Scientist: A lone lysine sits among the acidic and hydrophobic residues of this site on our target, a CRISPR-associated protein from Bacteroidales.

The target's sequence is MPDNHMFINLSNHPSSKWTESQIKAAEQYGEIVDMQFPNVDPAGDTTYIDDLANEYAQKVNYITNGTPSVVHIMGEMTLTFAIIIKLQKMNFNCVCSTTERIVEDLDNGEKKVLFNFVKFRNYAKM

The starting nanobody is QVQLVETGGGLVQPGGSLRLSCTASGFGLHKLVYTWYRQAPGKQRELVAVIISKYDLANYTDSVRGRFTISRDNTKNMVYLQMNSLKPEDTAVYYCNVEPMFSWGQGTQVTVSS

Structure prediction before any mutation:
């Protein structure tokens, strides 16, 4: 039954900061559960990234507990890729947000840049 | 700003019980995920139990399922880990963590030995 589906937001952009359109798009997948993307030590090696990715993939698995779920993930690129690989092996669908860059010219010749949510897009599957 | 304090650790004999507490301050419990982790000397930190406080939905790693129970008291901003039938393999520093505002406490030592 799709009534108990979850939308796991693993990012540093909590759903409390999302526009209404982004909230509604996420809720079509399921109930939103925010998880903060960790700070990644820039000095960490590949083993450090793999260990951290295992931790976070396992956390998603335990939080969802067999409930059909989609995982929204955006963050530091090497950890993001490592987590996606592990989650896809666990049969989770992973998505990211897409945005439209909007440039507004201001009175003094300056430009204002806005990023508006467009949709969730699937990460490529292996 | 979130502050987490773990308490309730100690020395116990195999087969004994302990109740760990995690006191959270500076926020409400809505949309929060509480996690207990543990780390034994020379080993990586491992997830023990998780609860999604909005739904009171709990899950456990296989090694503690049936022996440990995670629960919460929203009125006191507290999360508990009831540990029964303790084994020497459960010896570790136990940590509480909270989402979405990622935060670590200092941990509480649990030692199971005869």
């Amino acid at each position: 039954m799709p009534d108990n589906h979850m939308f796991i937001n693993l990012s540093n952009h909590p759903s409390s900061k999302w526009t209404e359109s982004q909230i509604k798009a996420a809720e079509q997948y399921g109930e939103i559960v925010d998880m903060q993307f960790p700070n990644v030590d820039p000095a960490g090696d590949t083993t450090y990234i793999d260990d951290l990715a295992n931790e976070y993939a396992q956390k998603v698995n335990y939080i969802t507990n067999g409930t059909p779920s989609v995982v929204h993930i955006m963050g530091e690129m090497t950890l993001t890729f490592a987590i996606i690989i592990k989650l896809q092996k666990m049969n989770f669908n992973c998505v990211c947000s897409t945005t439209e860059r909007i440039v507004e010219d201001l009175d003094n010749g300056e430009k204002k840049v806005l990023f508006n949510f467009v949709k969730f897009r699937n990460y490529a599957k292996m | 700003q979130v502050q987490l304090v773990e308490t309730g650790g100690g020395l116990v004999q195999p087969g004994g019980s302990l109740r760990l507490s995690c006191t959270a301050s500076g926020f409400g419990l809505h949309k929060l995920v509480y996690t207990w982790y543990r780390q034994a000397p020379g080993k990586q930190r491992e997830l023990v139990a998780v609860i999604i406080s909005k739904y009171d939905l709990a899950n456990y790693t296989d090694s503690v399922r049936g022996r440990f129970t995670i629960s919460r008291d929203n009125t006191k901003n507290m999360v508990y880990l009831q540990m029964n039938s303790l084994k020497p393999e459960d010896t570790a520093v136990y940590y509480c963590n909270v989402e979405p505002m990622f935060s670590w406490g200092q941990g509480t030592q649990v030692t199971v030995s005869s």

Colleague: All structures and changes in binding here are computed, not measured. Numbering runs sequentially along each chain, without an antibody scheme. The starting design has no reliable placement on the target.

Scientist: Do lysine in place of binder Tyr55 and tryptophan in place of Asn59, both in CDR2, weaken or strengthen its grip?

Colleague: They weaken the predicted grip, so both are dropped. Neither version docks convincingly, so contacts offer no explanation.

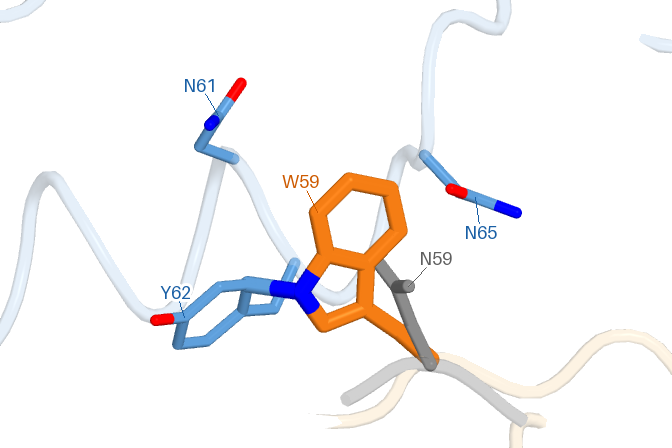
Tryptophan (orange) in place of binder Asn59 (gray), with target Asn61, Tyr62 and Asn65 (blue). These views use one predicted model apiece and draw its polar contacts as dashes; the discussion ignores those that don't recur across predictions.

Scientist: With tyrosines in place of Pro100 and Phe102 in CDR3, how well does the nanobody bind?

Colleague: Less well than the start, by prediction. Losing proline could loosen the loop, but the placement remains uncertain and neither substitution can be singled out.

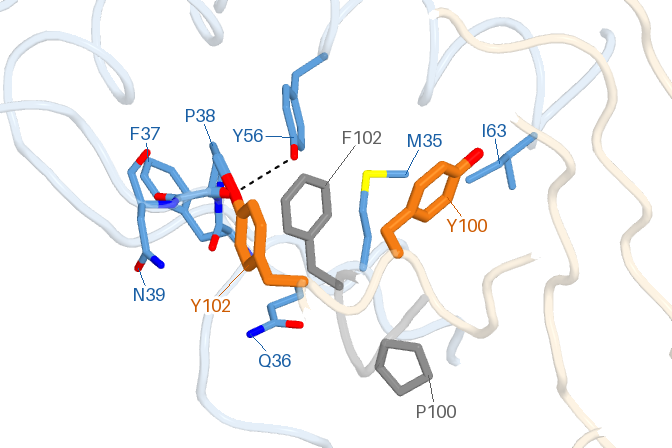
Tyrosines in place of binder Pro100 and Phe102, with target Met35 through Asn39, Tyr56 and Ile63.

Scientist: Stronger or weaker with lysine in place of binder Asn59?

Colleague: Weaker in the model. A short neutral amide becomes a long positive side chain, with no dependable contacts to interpret.

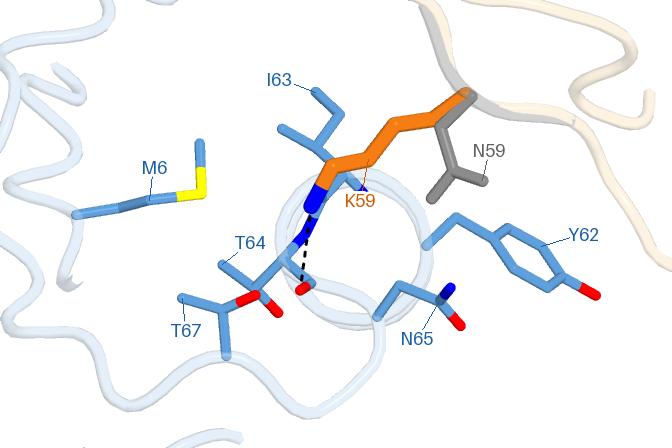
Lysine in place of binder Asn59, the old binder overlaid on the new pose, with target Tyr62, Ile63 and Asn65.

Scientist: Which way does binding move with arginine in place of Lys54 in CDR2?

Colleague: Downward, as computed. The charge is kept on a broader end group, but without a settled pose the cause is unclear.

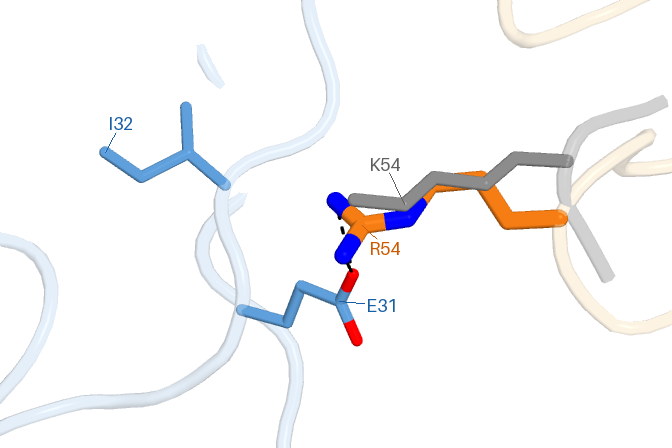
Arginine in place of binder Lys54, with target Glu31 and Ile32.

Scientist: Is it a worse binder with only lysine in place of Tyr55?

Colleague: No, predicted binding is about the same, and the docking is still unresolved. That suggests tryptophan was the liability in the first step. Tyr55 stays.

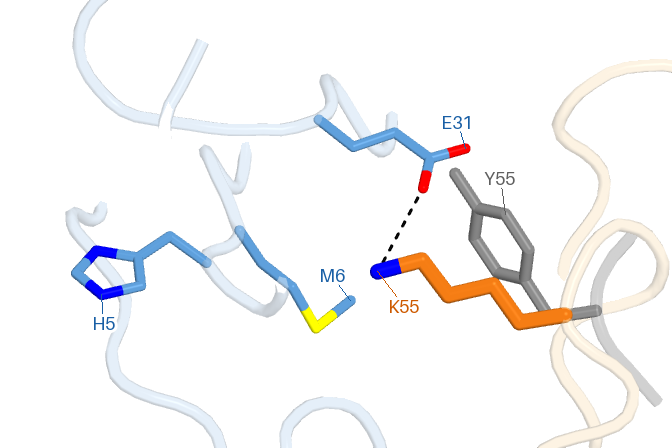
Lysine in place of binder Tyr55, with target His5, Met6 and Glu31.

Scientist: Does asparagine in place of Ala58 in CDR2 loosen or tighten the grip?

Colleague: It loosens the modelled grip. The side chain is larger and more polar, but no trustworthy contact explains the loss. The start remains the best design so far.

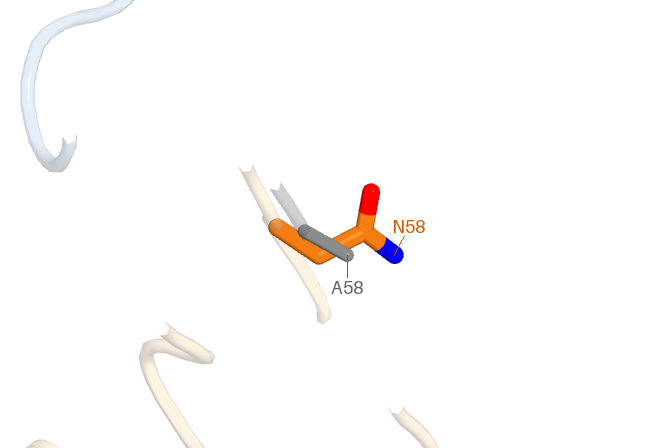
Asparagine in place of binder Ala58, with no target residue near enough to draw.

Scientist: How well does it bind with aspartate in place of Glu99 in CDR3?

Colleague: Far better, the prediction says, and it now takes a definite pose. Asp99 forms a salt bridge with target Lys59, hydrogen-bonds to the backbone of target Gln36 and rests against target Met35. Aspartate keeps the negative charge on a chain one carbon shorter, which plausibly fits between the target's strand and helix. This becomes the best design so far.

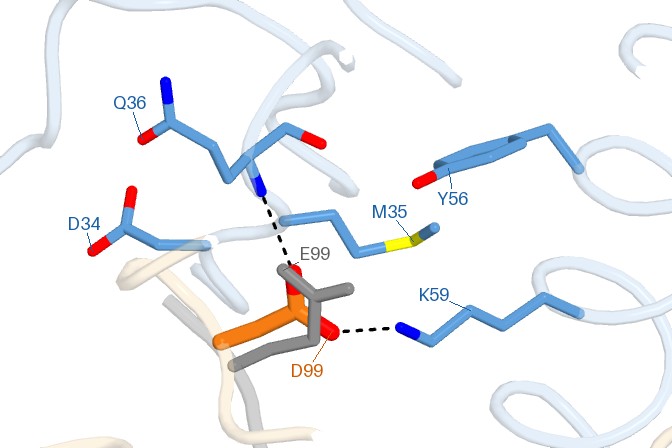
Aspartate in place of binder Glu99, with target Met35, Gln36 and Lys59.

Scientist: Stronger or weaker with methionine in place of binder Leu57 and tryptophan in place of Asn59?

Colleague: Far weaker in the prediction, and the defined pose is lost, so neither is kept. Leu57 only grazes target Met1, whereas Asn59 lies against target Tyr62 and Asn65, hydrogen-bonding to Asn65 and the Tyr62 backbone. A bulky indole may disrupt that arrangement, though this step doesn't separate the substitutions.

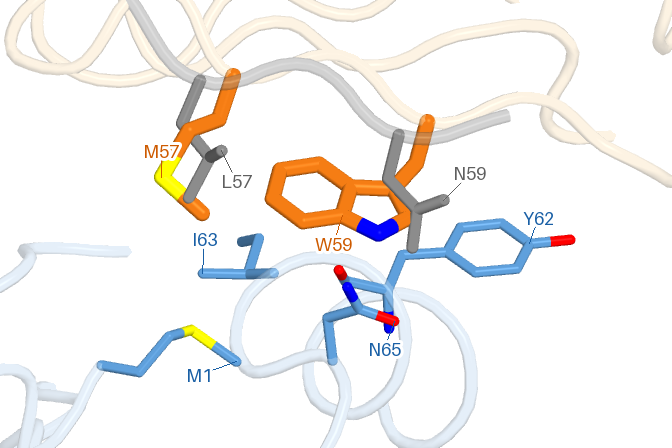
Methionine and tryptophan in place of binder Leu57 and Asn59, with target Met1, Tyr62, Ile63 and Asn65.

Scientist: Which direction does binding take with serine in place of Leu32 in CDR1 and arginine in place of Leu57?

Colleague: Upward in the model, and both carry forward. Where leucine merely brushed target Met1, Arg57 hydrogen-bonds to target Thr67 and the Ile63 backbone. Binder Lys54 also gains contact with target Glu31. Position 32 has no consistent partner before or after. The new hydrogen bonds may help, but the credit belongs to the pair.

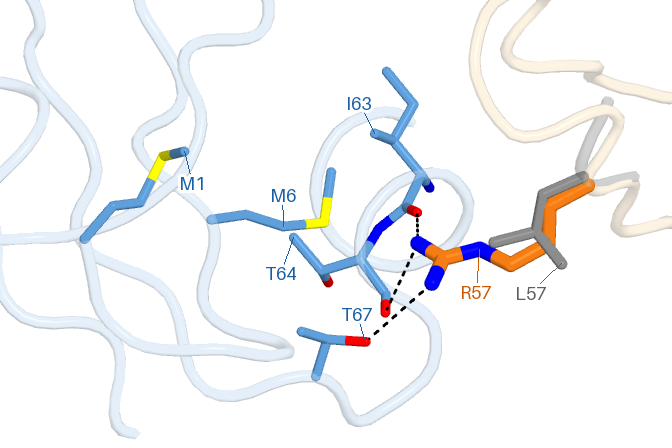
Arginine in place of binder Leu57, with target Met1, Ile63 and Thr67.

Scientist: Is it a worse binder with tyrosine in place of Asp99?

Colleague: Yes, it is predicted to be far worse, with no reliable docking left. A large neutral ring cannot replace the salt bridge to target Lys59, and probably fits poorly beside target Met35 and Gln36. Asp99 stays.

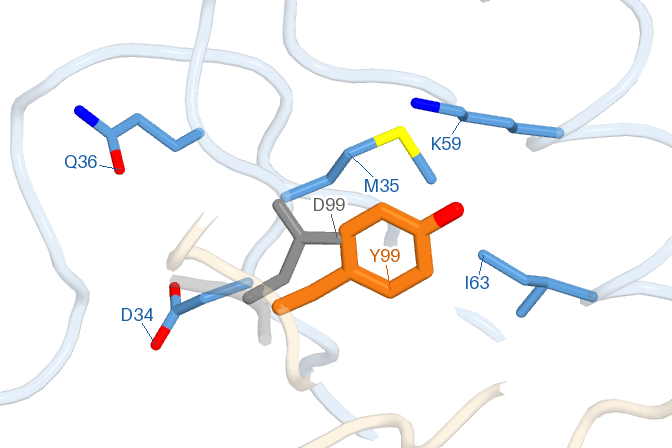
Tyrosine in place of binder Asp99, with target Met35, Gln36 and Lys59.

Scientist: Does leucine in place of the binder's Val33, in CDR1, weaken or strengthen the grip?

Colleague: Neither; the computed grip is essentially unchanged. Valine touches target Ile63, and the longer leucine also reaches target Val33 and Met35, while binder Val50 meets Ile63. However, binder Thr35, Tyr37 and Lys54 lose touch with target Lys59, Glu55 and Glu31, respectively. Gains and losses seem to cancel, and valine stays.

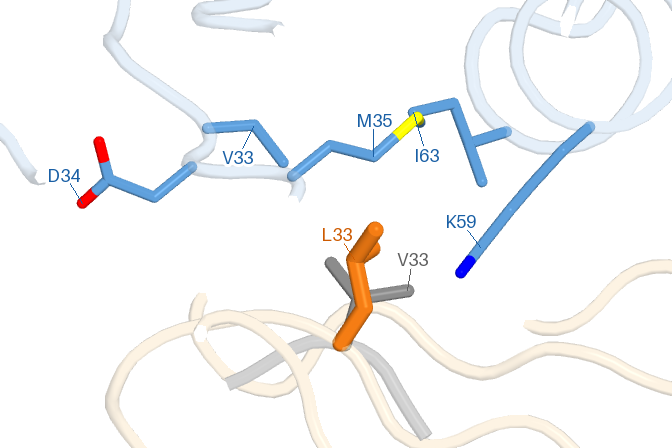
Leucine in place of binder Val33, with target Val33, Met35 and Ile63.

Scientist: How well does it bind with leucine in place of Asp99 and glutamine in place of Phe102?

Colleague: Less well, by prediction, so both are discarded. Leu99 still touches target Met35 but loses the salt bridge and backbone hydrogen bond. Binder Thr35, Leu47 and Asn97 also let go of target Lys59. Gln102 keeps phenylalanine's contact with target Gln36 and adds hydrogen bonds to it and to target Tyr56, and new packing appears elsewhere. Those gains apparently cannot offset the losses around Lys59.

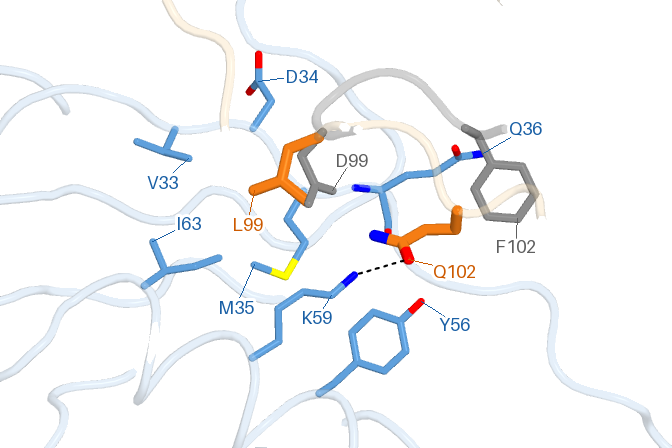
Leucine and glutamine in place of binder Asp99 and Phe102, the old binder overlaid on the new pose, with target Met35, Gln36, Tyr56 and Lys59.

Scientist: Stronger or weaker with methionine in place of binder Arg57?

Colleague: Stronger, as modelled, making this the best design so far. Arginine's hydrogen bonds to target Ile63 and Thr67 give way to packing against target Met1 and Pro2, which plausibly suit a flexible nonpolar chain. Binder His30 now hydrogen-bonds to target Asp34, and Ser32 to its backbone, though binder Lys54 loses its packing against target Glu31. This also points to tryptophan as the trouble in the earlier pairing with Met57.

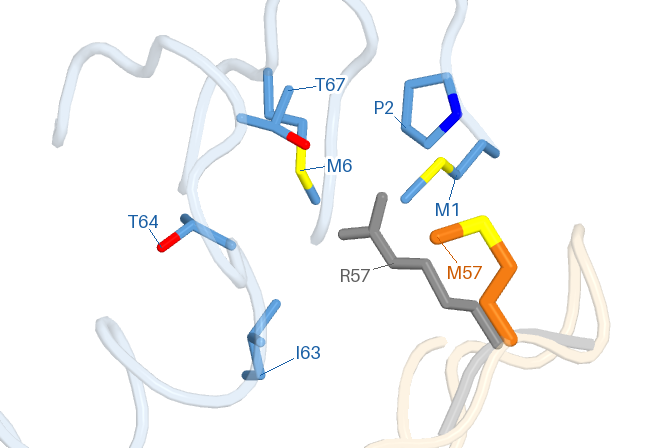
Methionine in place of binder Arg57, with target Met1, Pro2, Ile63 and Thr67.

Scientist: Which way does binding go with serine in place of binder Phe102?

Colleague: Neither way, by prediction. Phenylalanine lies against target Gln36, Pro38 and Asn39, while serine reaches only Gln36, so the ring's extra contacts appear to add little. Phe102 is retained.

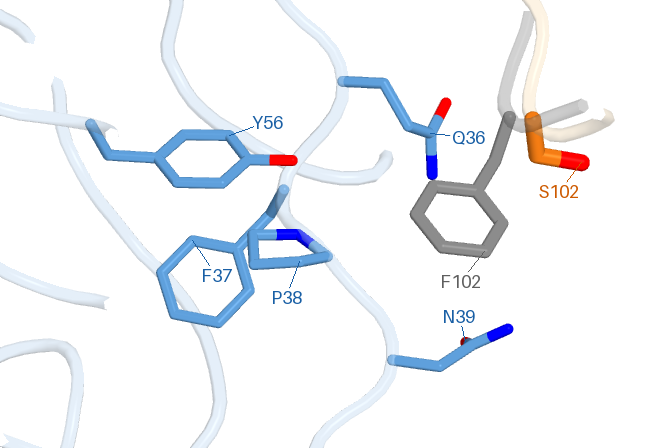
Serine in place of binder Phe102, with target Gln36, Pro38 and Asn39.

Scientist: Is it a worse binder with aspartate in place of Ile52 in CDR2?

Colleague: Yes, far worse in the model, which no longer places it confidently. Ile52 sits against target Ile63, and burying a charge against that hydrophobic side chain would likely be costly. Isoleucine stays.

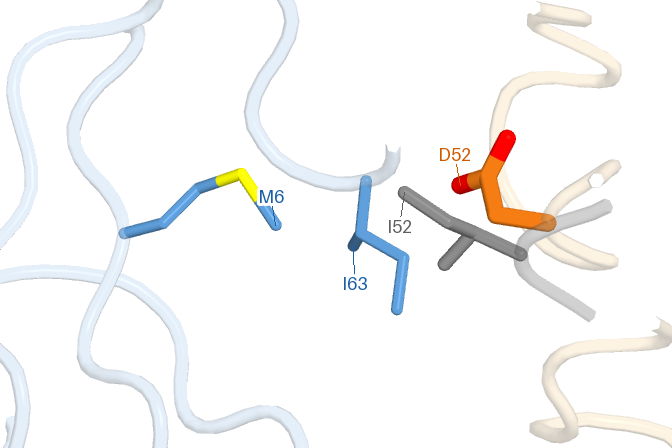
Aspartate in place of binder Ile52, with target Met6 and Ile63.

Scientist: Does valine in place of binder Phe102 weaken or strengthen the grip?

Colleague: The predicted grip hardly changes, and valine isn't adopted. It keeps target Gln36 but loses Pro38 and Asn39, while binder Pro100 gains contact with Gln36. As with serine, the ring seems dispensable.

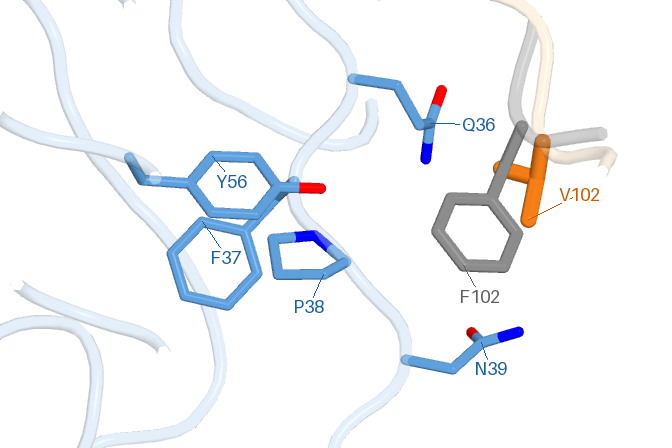
Valine in place of binder Phe102, with target Gln36, Pro38 and Asn39.

Scientist: Which design is best overall?

Colleague: The one with serine in place of Leu32, methionine in place of Leu57 and aspartate in place of Glu99. It is predicted to bind far better than the start, with moderate confidence in the interface.

Its sequence is QVQLVETGGGLVQPGGSLRLSCTASGFGLHKSVYTWYRQAPGKQRELVAVIISKYDMANYTDSVRGRFTISRDNTKNMVYLQMNSLKPEDTAVYYCNVDPMFSWGQGTQVTVSS

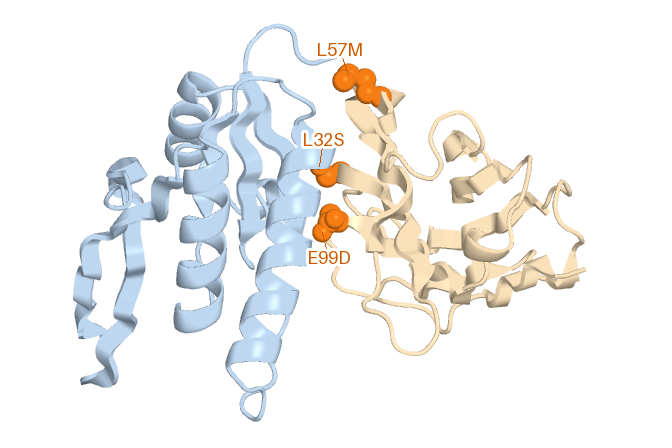
The final complex, with the target pale blue, the binder pale orange and side chains that differ from the start as orange spheres.

Scientist: So what does this target want from a binder?

Colleague: The predictions favor a short acid at binder position 99, reaching target Lys59 and the Gln36 backbone. In CDR2 they favor hydrophobic Ile52 against target Ile63, flexible Met57 against target Met1 and Pro2, and the small amide of Asn59 beside target Tyr62 and Asn65.

Polar contacts surround these in the model: binder His30 and Ser32 with target Asp34, and salt bridges from binder Lys54 and framework Arg45 to target Glu31 and Glu55, respectively. Binder position 33 tolerates leucine, and 102 tolerates serine or valine, without gain.

The predictions argue against glutamate or a bulky neutral residue at 99, aspartate at 52, lysine and probably tryptophan at 59, and, at least in the starting design, arginine at 54 or asparagine at 58.